Fitting a minibinder to a helical surface of a 14-3-3-like protein

A surface that mixes hydrocarbon with charge sets a binder two tasks at once: to cover the nonpolar side chains, and to leave the charged ones with either water or a suitable partner. The chosen site on 14-3-3-like protein GF14 iota isoform X1, from Camelina sativa, is such a surface, with leucines, isoleucines and aromatic rings lying among arginines, lysines and a glutamate. All structures here are modeled, and the effects on binding are estimates that no experiment has tested.

Target sequence: MSSSGSDKERETFVYMTKLSEQAERYDEMVETMKKVARVNSELTVEERNRLSVGYKNVIRARRASWKIMSSIKQNEECKGNESNVKHIKGYRQKVEDELANICQDILKPH

Starting binder, 71 residues: QKISENFIELFFQLIKDLIGGIDIKFVIKLIKKVAPKYSSSPDVDKFIDKLENADTDEELEEVIEKFLKKQ

Computed backbone of the complex, before any changes:
């Protein structure tokens, strides 16, 4: 990699991606990897794999949240707590909206 | 639109990670939003029709796998 202003910026983003991965901050990991792609138009195979790992973890976290909301909803339904069920549905919808945005974001040009 | 095959494969890997853990109707809705952006061919229309007829997680995974193998 040649040493230039954009090369230094790219190296910083790559390093920050590694830090965010070690810290298990996958939303930040994905956003930082997108910045790497914007500095140069092409990602290496390793960098594409790292972006993939980031997206997989982001998605899995939302799926876990969805499962938790569904379990809580079922319990509240059994108790007849209709107001709480409505609140849980709203929160689960927020998680679903986040999942949809993440999945669509993968296919946008970087 | 031509999108890198790596990103389409990633999308469906993520979809497979969602199957079994999330409502099947939501997963189908999500695929329907994305599939036309991947290809505008009649294969996509047939794929969407098969998705809407999938009643179980296994059927949905089978439809997705057949579609990906044709690509």
């Amino acid at each position: 990699m040649s040493s230039s202003g954009s090369d230094k910026e790219r190296e910083t983003f790559v390093y920050m991606t590694k830090l965010s991965e070690q810290a298990e901050r996958y939303d930040e990991m994905v956003e930082t990897m997108k910045k790497v792609a914007r500095v140069n138009s092409e990602l290496t195979v390793e960098e594409r794999n790292r972006l993939s790992v980031g997206y997989k973890n982001v998605i899995r976290a939302r799926r876990a949240s969805w499962k938790i909301m569904s379990s809580i909803k079922q319990n509240e339904e059994c108790k007849g707590n209709e107001s709480n069920v409505k609140h849980i549905k709203g929160y689960r919808q927020k998680v679903e909206d986040e999942l949809a945005n993440i999945c669509q974001d993968i296919l946008k040009p970087h | 639109q031509k999108i890198s095959e790596n990103f389409i494969e990633l999308f469906f890997q993520l979809i497979k990670d969602l199957i079994g853990g999330i409502d099947i109707k939501f997963v189908i809705k999500l695929i329907k939003k994305v599939a036309p952006k991947y290809s505008s061919s009649p294969d996509v229309d047939k794929f969407i029709d098969k998705l809407e007829n999938a009643d179980t997680d296994e059927e949905l995974e089978e439809v997705i796998e057949k579609f990906l193998k044709k690509q």

The binder meets the target mainly through its first two helices and the loop between them. Each step makes substitutions in the working design, the best so far, and is judged against it.

The first step is L18A. In binder helix 1, L18 rests against target I59, R63 and L99. With L18A, the predicted association deteriorates sharply, and the substitution is discarded. The model finds no reliable bound arrangement. Leucine probably fills a nonpolar space between target I59 and L99 that a methyl group cannot span.

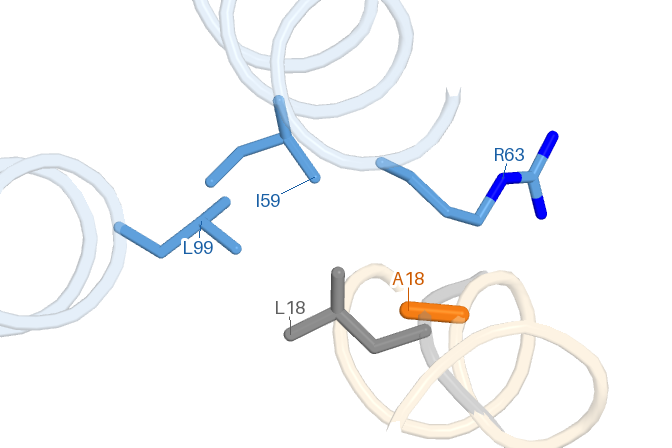
L18A overlaid on the earlier pose near target I59, R63 and L99, with the old side chain gray, the new one orange and target residues blue. In every panel, a dashed line is a polar contact in that particular model; the discussion ignores those that don't recur across predictions.

Next comes D17K+F26K. Binder D17 forms a salt bridge with target R60 and a hydrogen bond involving backbone with R63, while F26, in helix 2, lies on target E96 and L99. Following these substitutions, predicted binding is greatly reduced, and neither is kept. No dependable pose emerges. One lysine would face arginines and the other would replace a nonpolar ring, so either could be responsible.

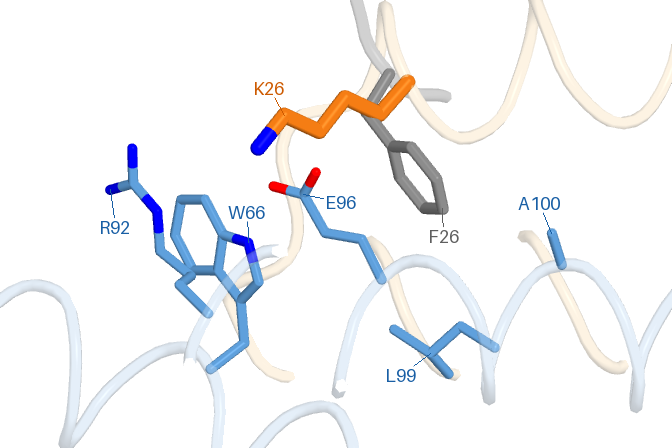
F26K overlaid on the earlier pose near target W66, E96 and L99.

L18Y+F26I alters the two binder residues that share target L99. The binder bearing this pair is predicted to engage the target far less tightly than the working design, which stands. Its placement is again uncertain. Tyrosine may be too bulky and branched isoleucine may cover less than a flat ring, but their effects cannot be separated.

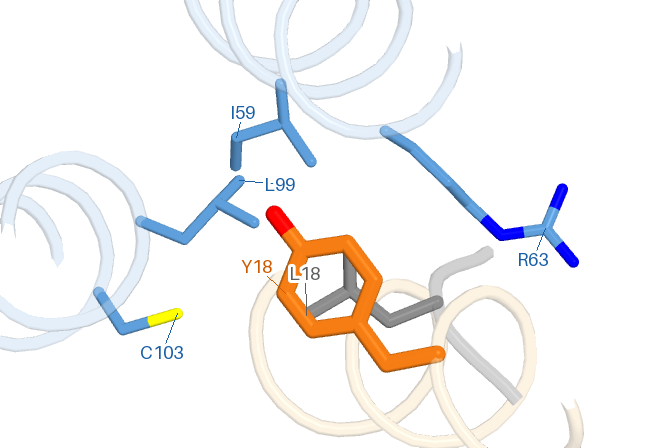
L18Y beside target I59, R63, L99 and C103.

V34A shortens a helix 2 side chain that leans on target L107. Its predicted effect on binding is an improvement, and the variant becomes the working design. A34 only grazes target Q104 and L107, but binder K37 and Y38 now reach L107. Meanwhile binder F7 loses target I106, and Q13 loses target K56. The smaller residue may let helix 2 settle differently, bringing its neighbors onto the leucine.

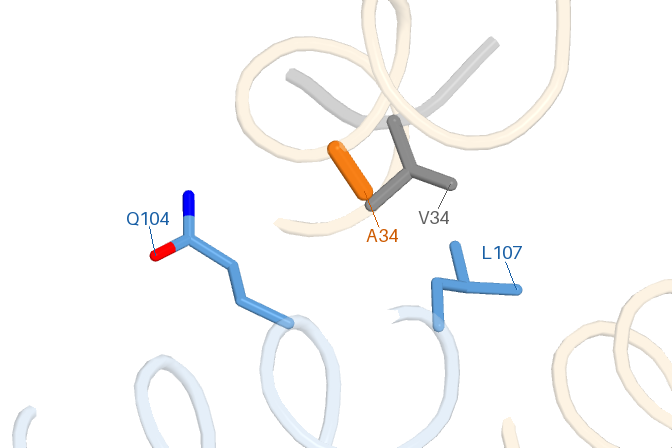
V34A beside target Q104 and L107.

K2N+K70Q replaces binder lysines near the N terminus and in helix 4, neither in steady contact with the target. Under these substitutions, the interface is expected to become neither stronger nor weaker, and they are not adopted. The new amides also stay clear of the target, which likely explains the indifference.

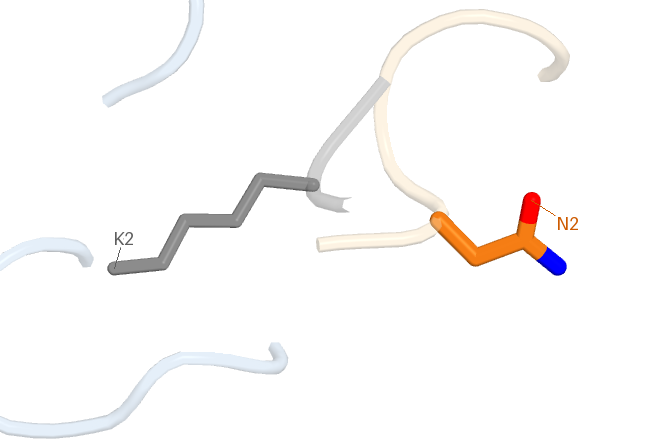
K2N, with the old binder overlaid on the new pose and no target residue near enough to draw.

N6F+D17E changes helix 1, where N6 brushes target R48 and D17 pairs with target R60. Provided both are present, the binder's hold is predicted to tighten, and both are carried forward. F6 lies against R48. E17 forms salt bridges with both R60 and R63 and keeps the backbone hydrogen bond, while binder Q13 regains its hydrogen bond to target K56. Glutamate's extra methylene plausibly extends the charge to the second arginine, and an aromatic ring suits an arginine's long, flat-ended side chain. Either or both may account for the gain.

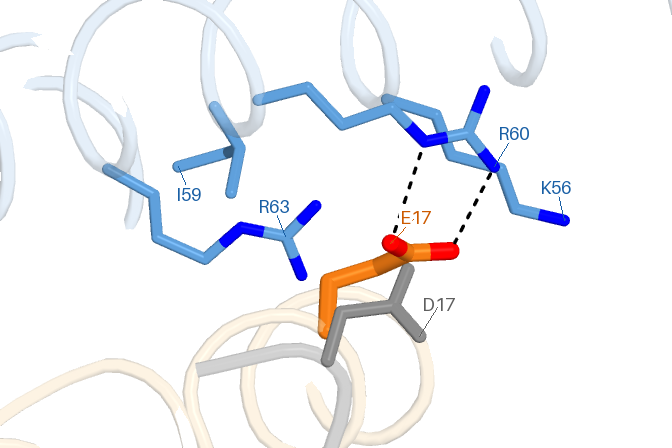
D17E among target K56, I59, R60 and R63.

L14A+I22V trims two binder side chains. L14, in helix 1, touches target Y55, K56, I59 and I106, and I22, in the loop, touches target W66. With this pair, the modeled association improves, and both substitutions join the working design. A14 retains only I59, V22 stays on W66, and binder E17 now also lies against target R60. Lost contacts do not readily explain a gain, although less bulk may let the helix seat more comfortably. Neither substitution is tested alone.

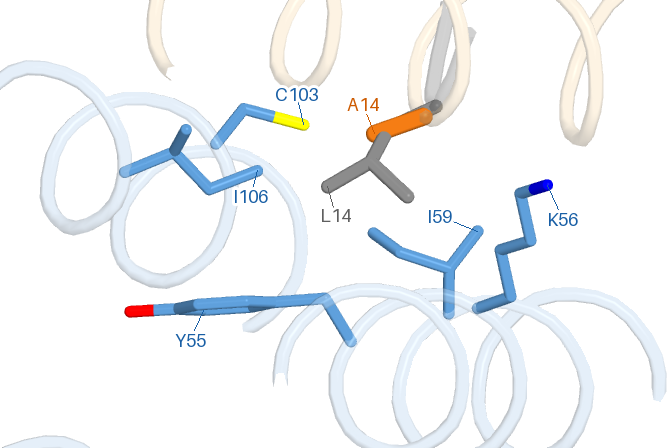
L14A near target Y55, K56, I59 and I106.

F7Y+I8V returns to the start of helix 1, where F7 contacts target L51, I106 and H110 and I8 skims target L107. Following this change, predicted binding is essentially unaltered, and the working design stays. Y7 keeps L51 and H110 but loses I106, and V8 is as marginal as I8. This end of the helix seems to tolerate small changes.

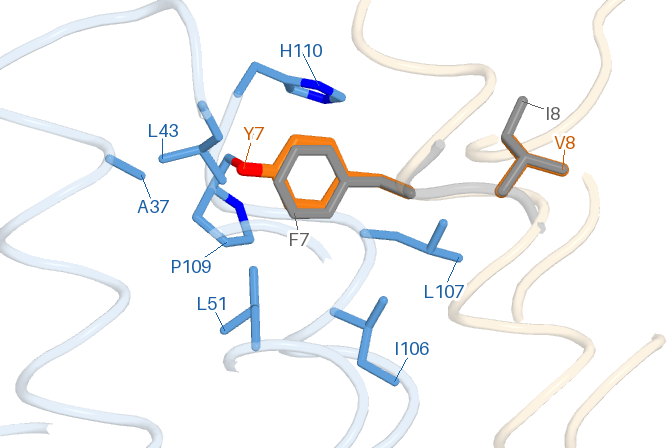
F7Y+I8V near target L51, I106, L107 and H110.

F7S removes that ring from target L51, I106 and H110 altogether. The binder bearing F7S is predicted to engage the target about as tightly as the working design, so F7 remains. Serine makes only glancing contact with target I106, L107 and H110. Since tyrosine and serine are both accommodated, the ring apparently contributes less than its contacts suggest.

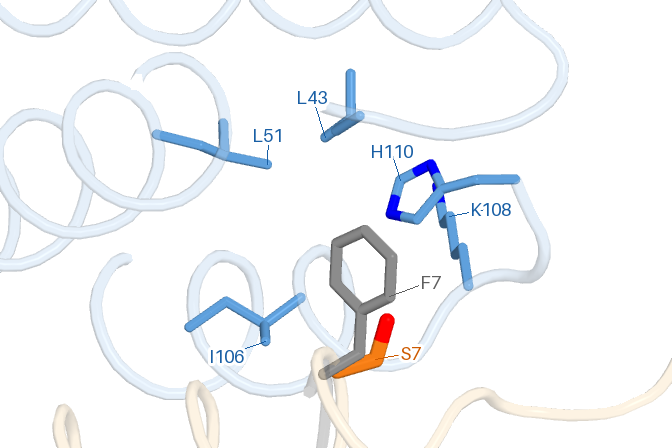
F7S near target L43, L51, I106 and H110.

I3N+G21W changes two binder loop residues: I3 sits against target L107 and P109, and G21 lightly touches target R63, W66 and K67. The computed effect on binding is neutral, and the pair is left behind. N3 shifts to faint contacts around target L43 and R48, and binder F7 picks up L43. W21 lies along R63 and K67, with a backbone hydrogen bond to K67. A gain at one position may offset a loss at the other, or both may matter little.

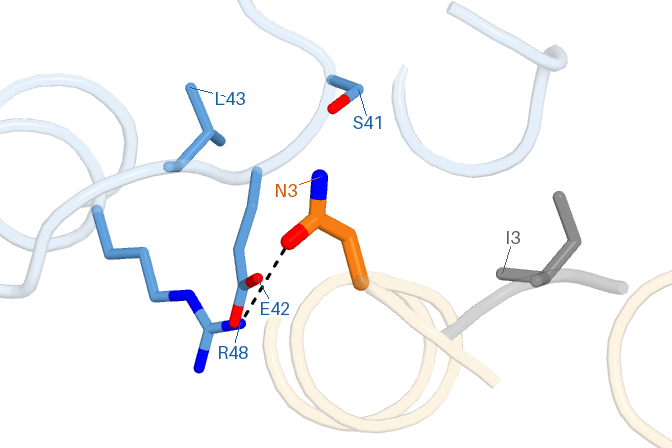
I3N near target S41, E42, L43 and R48, with the old binder overlaid on the new pose.

F26E+L30V acts on helix 2, where F26 covers target E96 and L99 and L30 meets target A100. Under these substitutions, the modeled interface becomes much weaker, and they are rejected. E26 loses L99 and brings its negative charge close to E96. V30 touches A100 and C103, and binder K33 gains target Q104, but binder K37 loses the hydrogen bond it has been making to Q104 and A14 leaves target I59. Repulsion and loss of the ring are plausible causes, though valine may contribute.

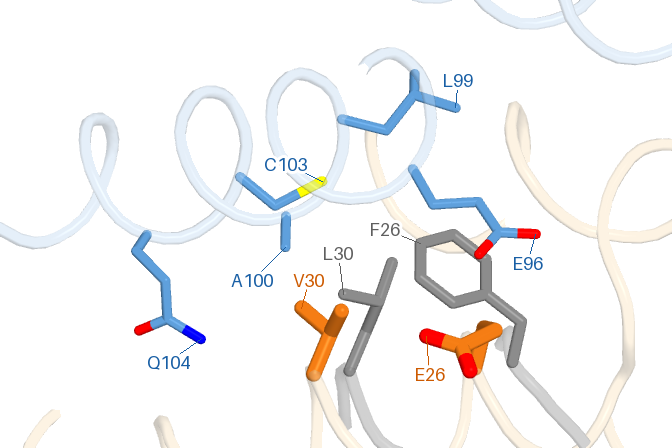
F26E+L30V beside target E96, L99, A100 and C103.

F6I+L18A replaces binder F6, now against target R48 and L51, and L18, against target I59 and L99. When both substitutions are present, the binder's hold is expected to loosen greatly, so the working design is retained. The model yields no trustworthy pose. L18A alone did similar damage earlier and could suffice here, leaving the effect of F6I unknown.

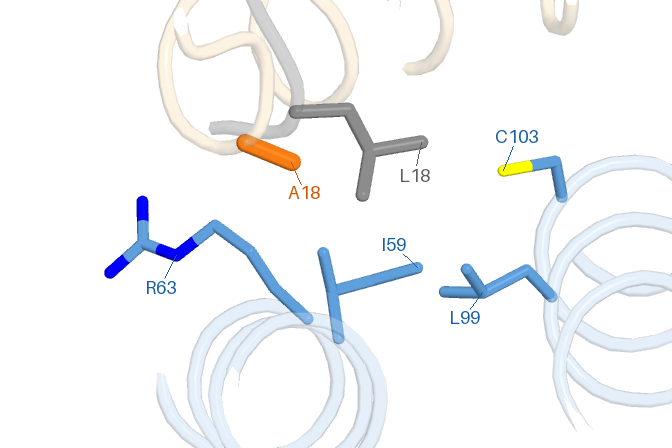
L18A overlaid on the earlier pose near target I59, R63, L99 and C103.

F7S+V22A shrinks the binder's ring by target L51, I106 and H110 and its valine on target W66. With these substitutions, the predicted association deteriorates, and both are set aside. S7 grazes target I106 and L107, A22 scarcely reaches W66, and binder E17 loses its salt bridge to target R63. Because F7S alone is neutral, suspicion falls on V22A, whose methyl group may be too small to brace the loop against the tryptophan.

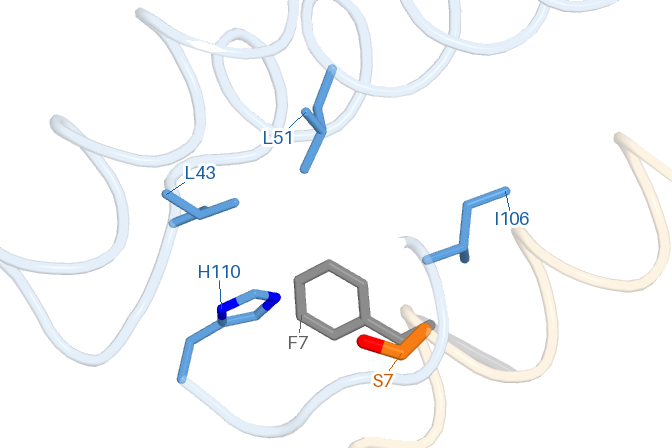
F7S with target L43, L51, I106 and H110 drawn.

I8A+K33W alters two binder residues in light contact, I8 with target L107 and K33 with target Q104. Following these substitutions, computed binding is reduced, and they are not kept. A8 remains marginal. W33 spreads over Q104 and L107, and binder F26 and L30 gain target A100 and C103, respectively. However, binder K37 loses Q104 and L107, and A14 loses target I59. Tryptophan may displace a more useful neighbor, although a cost from I8A cannot be excluded.

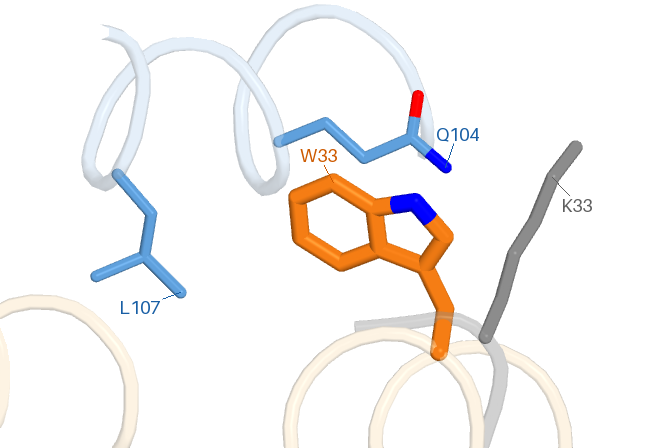
K33W beside target Q104 and L107.

Q1W+V22Y enlarges binder Q1, which has no lasting target contact, and V22, on target W66. The binder bearing both is predicted to engage the target far less tightly than the working design, which is unchanged. W1 finds no steady partner. Y22 reaches target R63, W66 and L99, and binder Y38 gains target L107, but the E17 bridge to R63 disappears, as do the contacts of binder A14 with I59 and D23 with W66. Crowding by tyrosine is the likelier explanation.

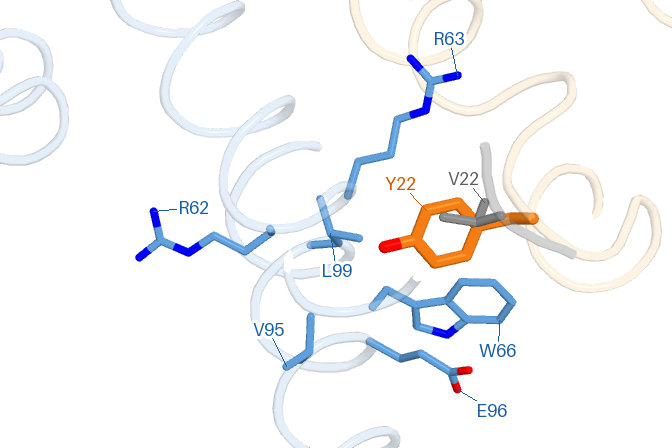
V22Y among target R63, W66, E96 and L99.

D23H+F26Q replaces the binder's loop aspartate beside target W66 and its ring over target E96 and L99. The predicted effect on binding is a large reduction, and the pair is dropped. H23 has no stable contact, and Q26 only brushes E96. Binder A14 also loses target I59, E17 its bridge to R63, and K37 its hydrogen bond to Q104. Uncovering L99 may unsettle the wider interface, though D23H could share the blame.

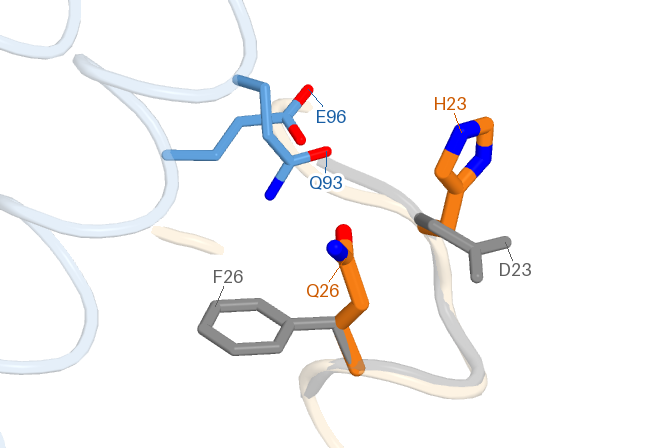
D23H+F26Q near target Q93 and E96, with the old binder overlaid on the new pose.

The best design overall carries N6F+L14A+D17E+I22V+V34A. Its interface is modeled with confidence, and its predicted binding is far better than that of the starting binder.

Final sequence: QKISEFFIELFFQAIKELIGGVDIKFVIKLIKKAAPKYSSSPDVDKFIDKLENADTDEELEEVIEKFLKKQ

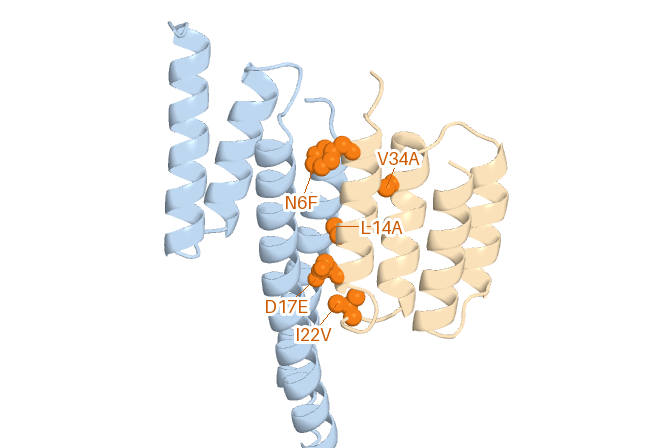
The final complex, with the target pale blue, the binder pale orange and side chains that differ from the start as orange spheres.

For this target, the predictions favor a nonpolar core around target I59 and L99, supplied by binder L18 and F26. The evidence is direct for L18. Every variant replacing F26 fares much worse, but each includes a second substitution. Binder L10, F11 and L30 extend the contact over target Y55, C103 and A100, though their individual worth is untested. Beside this core, the favored design offers glutamate at binder position 17 to target R60 and R63, a ring at position 6 to target R48 and L51, and a medium, branched side chain at position 22 to target W66.

The predictions also favor alanine at binder position 34, with K37 free to reach target Q104 and L107, and the best design has alanine at position 14 too. Position 7 and the termini appear more forgiving. Features to avoid, judged mostly from paired substitutions, are positive charge facing the target's arginines, negative charge beside target E96, loss of cover over target L99, and bulky rings at binder positions 22 and 33 that add contacts at their neighbors' expense.